The target is leukocyte surface antigen CD47: QLLFNKTKSVEFTFGNDTVVIPCFVTNMEAQNTTEVYVKWKFKGRDIYTFDGALNKSTVPTDFSSAKIEVSQLLKGDASLKMDKSDAVSHTGNYTCEVTELTREGETIIELKYRVVSWFSPNEHHHHHH

The starting antibody Fv, numbered sequentially along each chain, is: VH: QVQLQESGPGLVKPSETLSLTCTVSGFSIGNRFWHWVRQAPGKGLEWLGVIHGDTRTYYNTPFTSRLTISVDTSKNQFSLKLSSVTAADTAVYYCARARFGAFDHWGQGTLVTVSS VL: EIVLTQSPDFQSVTPKEKVTITCRASQSVVNDLHWYQQKPDQSPKLLIKHSSTLMSGIPSRFSGSGSGTDFTLTINSLEAEDAATYYCQQGFSSLITFGQGTKLEIK

Predicted complex (target, then binder):
């Protein structure tokens, strides 16, 4: 199977314009991207696919900003990048599934949103969302 | 439930081509890896090769010149052809499905004897 | 090519005893090592995947351990129906390989 440098979770805040959900394959053997297929899933649904044989990516409309950097794929980098607008309504577990010719593997990464405080620590302060 | 079943002639003459078909039921072959494994009488398991449902193949090194694996998605079948057989190719032939490196489903196996 | 060497090749064992079978890989397969049981005239049956994950329906007396190059299948209290040949298999490489097998008999 394909193996991963695992990341349990990643966080983003309101100040992040884009979000990167990491997915790094450690034992990639493919020699060109035509041998590779990448699928990202969220709540059992495909939200990004790359078909290397067709050199084609597909996304649904509620994940329209989702992409990977195909030029980094042979180095094992299948990380998902998307705009904050797609991320804020889609926190939870993502599955990265990678297939090359004869081998497959998947890994799960949790996307978290963290609310930050805007008040001084000197006093009791308001917490906001 | 996924089931695999091998079929084909049980007797093949030396120098001819061994031909087997695996029929898959309960699952579409289009997006998985389908393997052939054989076992000579009294011997261990030997991996022959794999086909993906999109027709991509990879063969074990000793067989690259003699082995052809093919898929027919309309019949939900994949097939093995091994050319120029000898008595050394006498074995039980298994078809199998792999997921994440492990063979989780196997056919019942079919004995092919190479004899004049 | 990743060579898997099992030990022992053959073992005769008394019921209810603990049995240990080893598999050594010629290079690291991390945890991509799987164990199969094969009874006479039957297909191989997946017992344990990824070194230590017991398959559904397999008795809890079976367990697996190891990582990298050294792996172990353990039968904690042998039953008569456990007489079989056991194989390890790696799926780390695109070139899949099996161990030579370990035949287990009941005394």

All structures and binding effects described here are inferred by computation, not observed in experiments.

The first variant, heavy-chain Arg56→Asp, ranks worse than the starting design. The arginine hydrogen-bonds to the backbone of CD47 Glu35 and lies against Leu101, whereas the variant yields no reliable binding mode. A short acidic side chain probably lacks the reach and may be repelled by Glu35.

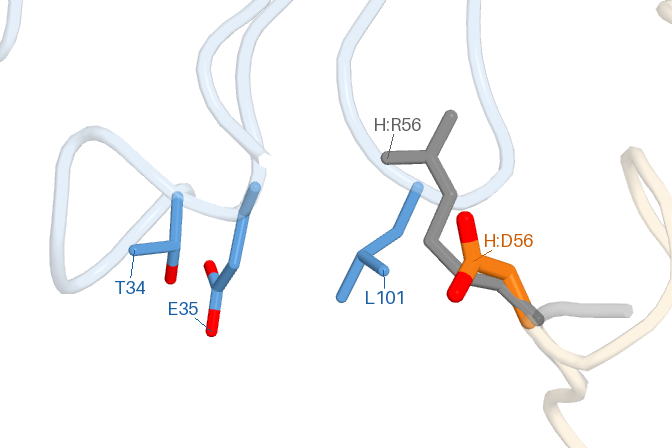
Heavy-chain Arg56→Asp is overlaid on the earlier pose, with the old side chain gray, the new one orange, and CD47 Thr34, Glu35 and Leu101 blue. Dashes in these pictures mark polar contacts in a single prediction; the discussion ignores those that don't recur across predictions.

Heavy-chain His52→Phe/light-chain Asp32→Gln ranks far better and becomes the parent sequence. His52 has no stable partner, but the phenylalanine rests on CD47 Tyr37 and Thr99, while Gln32 keeps the aspartate's contacts with CD47 Gln1. Elsewhere, heavy-chain Tyr58 gains a hydrogen bond to CD47 Glu35, and light-chain Phe92 leaves CD47 Leu3 and Asn27. The new aromatic packing is a plausible explanation, though neither mutation is tested alone.

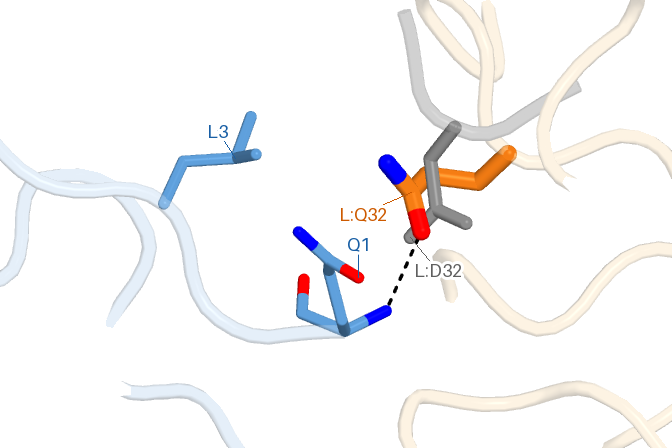
Light-chain Asp32→Gln is shown beside CD47 Gln1 and Leu3.

Heavy-chain Phe33→Glu is strongly disfavored by the calculation. This CDR-H1 ring covers CD47 Thr99 and the stretch from Leu101 to Glu104, and with glutamate the complex cannot be placed with confidence. Burying a carboxylate near Glu104 is likely to be costly.

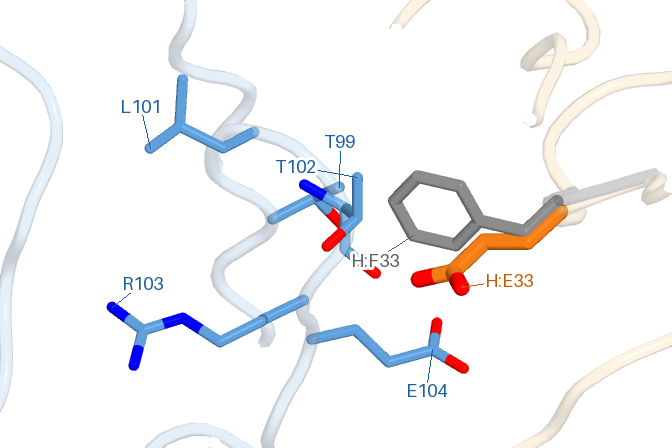
Heavy-chain Phe33→Glu is overlaid on the earlier pose, against CD47 Thr99 and Leu101 through Glu104.

Heavy-chain Tyr58→Ile/Phe100→Thr ranks far lower and gives no dependable model. In the parent sequence, Tyr58 contacts CD47 Glu35, Leu101 and Thr102, while Phe100 in CDR-H3 lies over CD47 Gln1 and the Glu104–Glu106 strand. Smaller, branched side chains presumably cover these surfaces poorly, but their effects cannot be separated here.

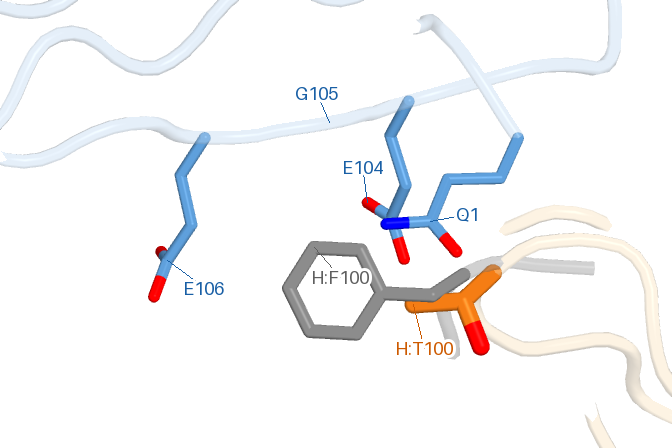
Heavy-chain Phe100→Thr appears with CD47 Gln1, Glu104, Gly105 and Glu106.

Heavy-chain Arg99→Lys/Phe100→Leu is expected to reduce affinity sharply. Arg99 forms a salt bridge with CD47 Glu104, which lysine only grazes. Leucine keeps the backbone hydrogen bond to Glu104 but loses the ring's packing against Gly105 and Glu106. Preserving charge and hydrophobicity seems insufficient for this pair, so shape probably matters too.

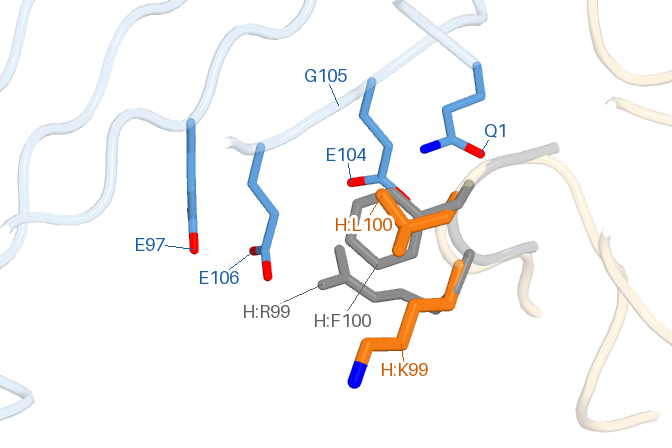
Heavy-chain Arg99→Lys/Phe100→Leu is drawn with CD47 Gln1, Glu97 and Glu104 through Glu106.

With light-chain Ser94→Phe, the design ranks far worse. This CDR-L3 serine hydrogen-bonds to CD47 Glu29, touches Leu101 and bonds through its backbone to Thr102. The variant has no trustworthy pose, perhaps because the site cannot hold a phenyl ring.

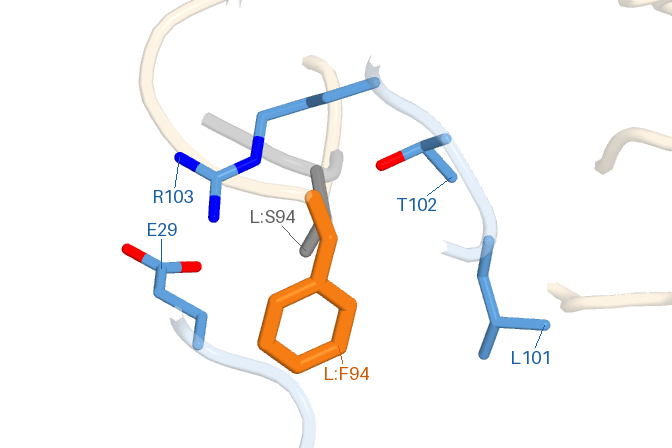
Light-chain Ser94→Phe is shown among CD47 Glu29, Leu101, Thr102 and Arg103.

On its own, heavy-chain Tyr58→Leu ranks far lower. No convincing complex emerges, so replacing this CDR-H2 tyrosine is damaging even with heavy-chain Phe100 intact. Like isoleucine, leucine lacks both the flat ring and the hydroxyl, which probably let tyrosine cover CD47 Leu101 and Thr102 while bonding to Glu35.

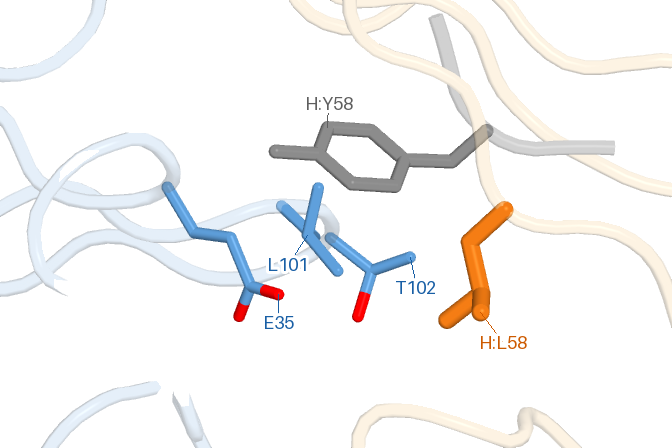
Heavy-chain Tyr58→Leu appears beside CD47 Glu35, Leu101 and Thr102.

The calculation strongly disfavors heavy-chain Phe33→Gln/light-chain Ser93→Gln, and the variant's placement is uncertain. Ser93 only brushes CD47 Thr102 and Arg103, whereas Phe33 packs broadly across that segment. Another polar residue at position 33 is the likelier culprit, although the light-chain mutation may contribute.

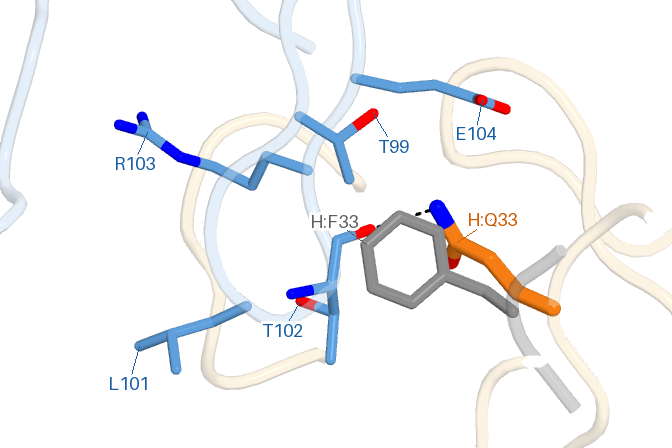
Heavy-chain Phe33→Gln is drawn against CD47 Thr99 and Leu101 through Glu104.

Light-chain His50→Tyr ranks about the same and is not kept. The CDR-L2 histidine's hydrogen bond to CD47 Gln1 gives way to a glancing contact, but the backbone of light-chain Gly91 gains a bond to Gln1, which may compensate.

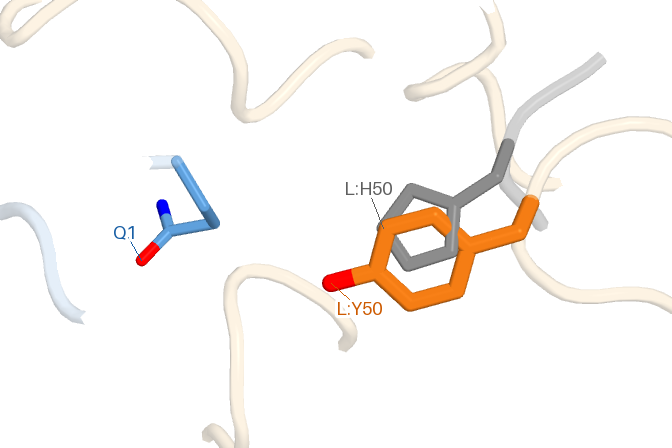
Light-chain His50→Tyr is shown next to CD47 Gln1.

Heavy-chain Asn31→His/light-chain Gln32→Asn leaves the ranking essentially unchanged, and the parent sequence stays. Where Asn31 hardly reaches CD47 Tyr37, histidine packs against it and hydrogen-bonds to Asp51. The shorter Asn32 still touches CD47 Gln1 but loses the bond to its backbone, so gain and loss may cancel.

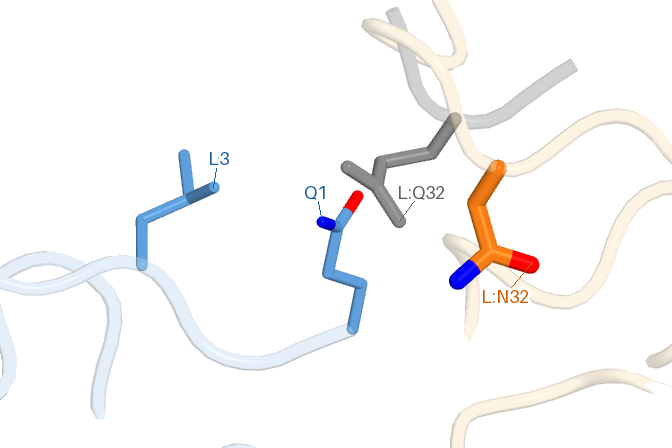
Light-chain Gln32→Asn appears with CD47 Gln1 and Leu3.

Light-chain Ser94→Pro is expected to enhance affinity and joins the parent sequence. Proline gives up the hydrogen bond to CD47 Glu29 but nestles against Glu29, Leu101 and Arg103, retaining the backbone bond to Thr102. Its compact ring seems to fit where phenylalanine does not, and may also stiffen CDR-L3.

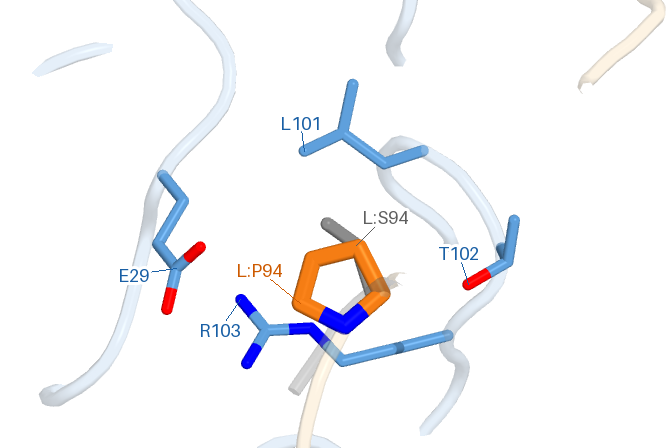
Light-chain Ser94→Pro is drawn among CD47 Glu29, Leu101, Thr102 and Arg103.

Heavy-chain Thr55→Ala ranks worse than this new parent sequence. Threonine makes only marginal contact with CD47 Ala53 and alanine has no consistent partner, so the contacts do little to explain the drop.

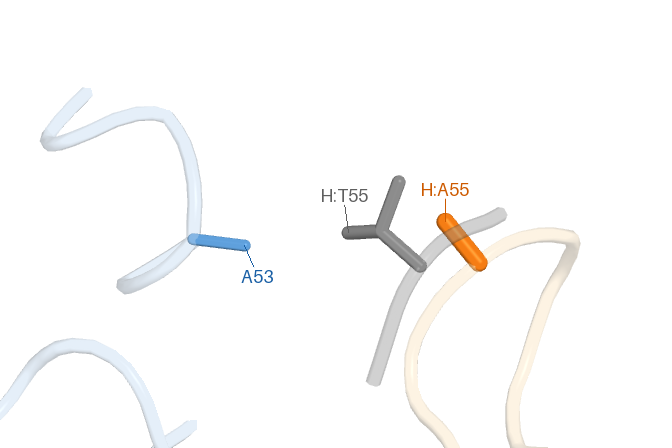
Heavy-chain Thr55→Ala is shown near CD47 Ala53.

Heavy-chain Asn31→Asp/light-chain Pro94→Ser is disfavored by the calculation. Asp31 exchanges packing against CD47 Tyr37 for a hydrogen bond and adds a salt bridge to Lys39. Ser94 recovers its bond to CD47 Glu29 but loses proline's packing there and against Arg103. Undoing the proline probably accounts for the decline, and the new salt bridge does not rescue the variant.

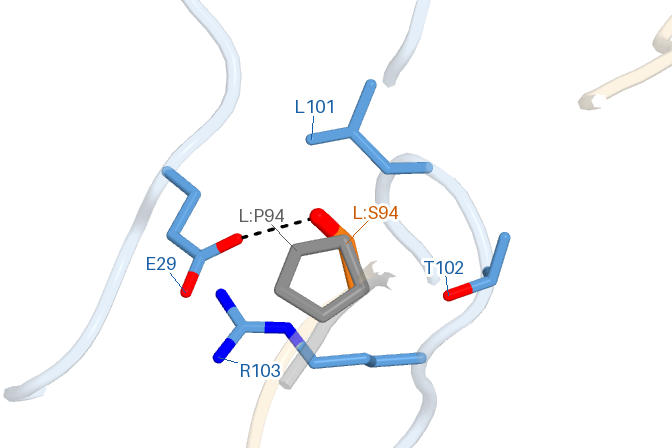
Light-chain Pro94→Ser appears with CD47 Glu29, Leu101, Thr102 and Arg103.

Heavy-chain Phe33→Leu/light-chain Gln32→Asp ranks higher, and both mutations are carried forward. Leucine lets go of CD47 Leu101 but still covers Thr99 and Thr102 through Glu104. Given the glutamate and glutamine variants, this suggests that position 33 needs hydrophobicity more than aromaticity. The restored Asp32 holds CD47 Gln1 as glutamine does, while heavy-chain Arg56 switches to a salt bridge with CD47 Asp51 and a hydrogen bond to the Val36 backbone. The gain cannot be assigned to either mutation alone.

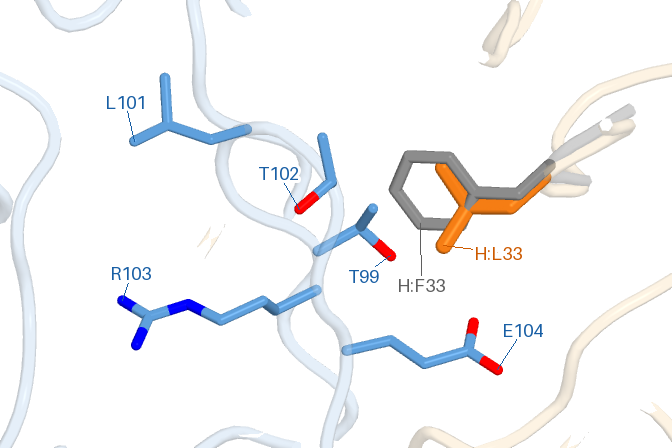
Heavy-chain Phe33→Leu is shown against CD47 Thr99 and Leu101 through Glu104.

Heavy-chain Phe52→Lys ranks far worse. Lysine still lies against CD47 Tyr37 and Thr99, but heavy-chain Leu33 loses CD47 Thr102, and heavy-chain Arg56 and Tyr58 lose their hydrogen bonds to CD47 Val36 and Glu35, respectively. A flexible, charged side chain apparently supports its neighbors less well than the nonpolar ring.

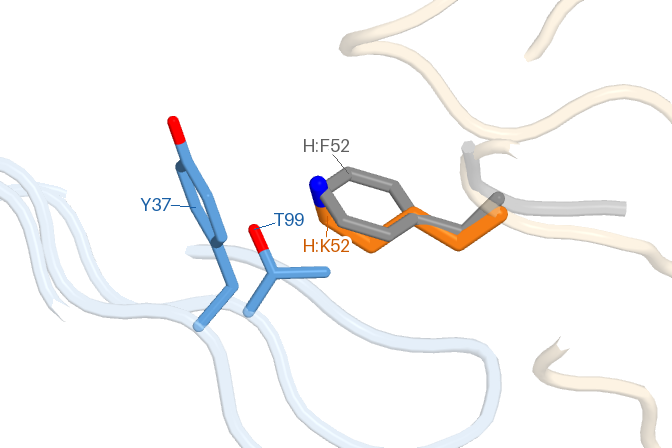
Heavy-chain Phe52→Lys is drawn beside CD47 Tyr37 and Thr99.

The best design overall carries heavy-chain Phe33→Leu/His52→Phe and light-chain Ser94→Pro. It ranks far better than the start and has a confidently predicted interface.

Its sequence is: VH: QVQLQESGPGLVKPSETLSLTCTVSGFSIGNRLWHWVRQAPGKGLEWLGVIFGDTRTYYNTPFTSRLTISVDTSKNQFSLKLSSVTAADTAVYYCARARFGAFDHWGQGTLVTVSS VL: EIVLTQSPDFQSVTPKEKVTITCRASQSVVNDLHWYQQKPDQSPKLLIKHSSTLMSGIPSRFSGSGSGTDFTLTINSLEAEDAATYYCQQGFSPLITFGQGTKLEIK

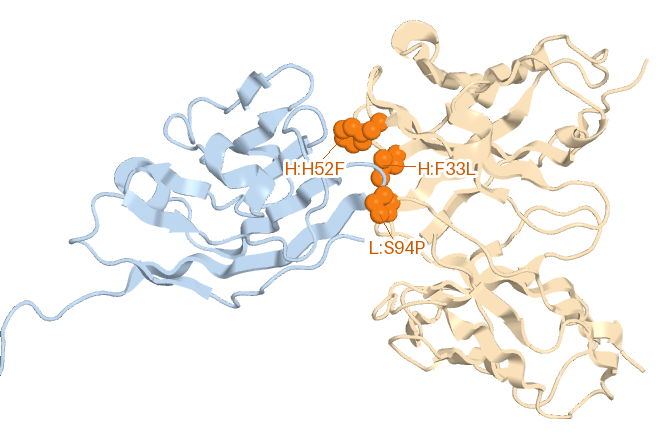
The final complex is shown with CD47 pale blue, the Fv pale orange, and side chains that differ from the start as orange spheres.

The predictions favor a binder that surrounds CD47 Thr99 through Glu106 with closely fitting, largely nonpolar side chains. On the heavy chain, that means leucine or phenylalanine at 33, phenylalanine at 52 against CD47 Tyr37, and tyrosine at 58 reaching CD47 Glu35. They also favor keeping heavy-chain Thr55 and Arg56, along with the Arg99 and Phe100 pair, which bridges to CD47 Glu97 and Glu104 and covers the adjoining strand.

On the light chain, proline is preferred at 94, while the positions around CD47 Gln1 appear more tolerant, accepting aspartate or glutamine at 32 and histidine or tyrosine at 50. The calculations argue against polar or charged residues at heavy-chain 33 and 52, an acid at 56, aliphatic replacements at 58, shrinking 99 and 100 together, and a bulky ring at light-chain 94.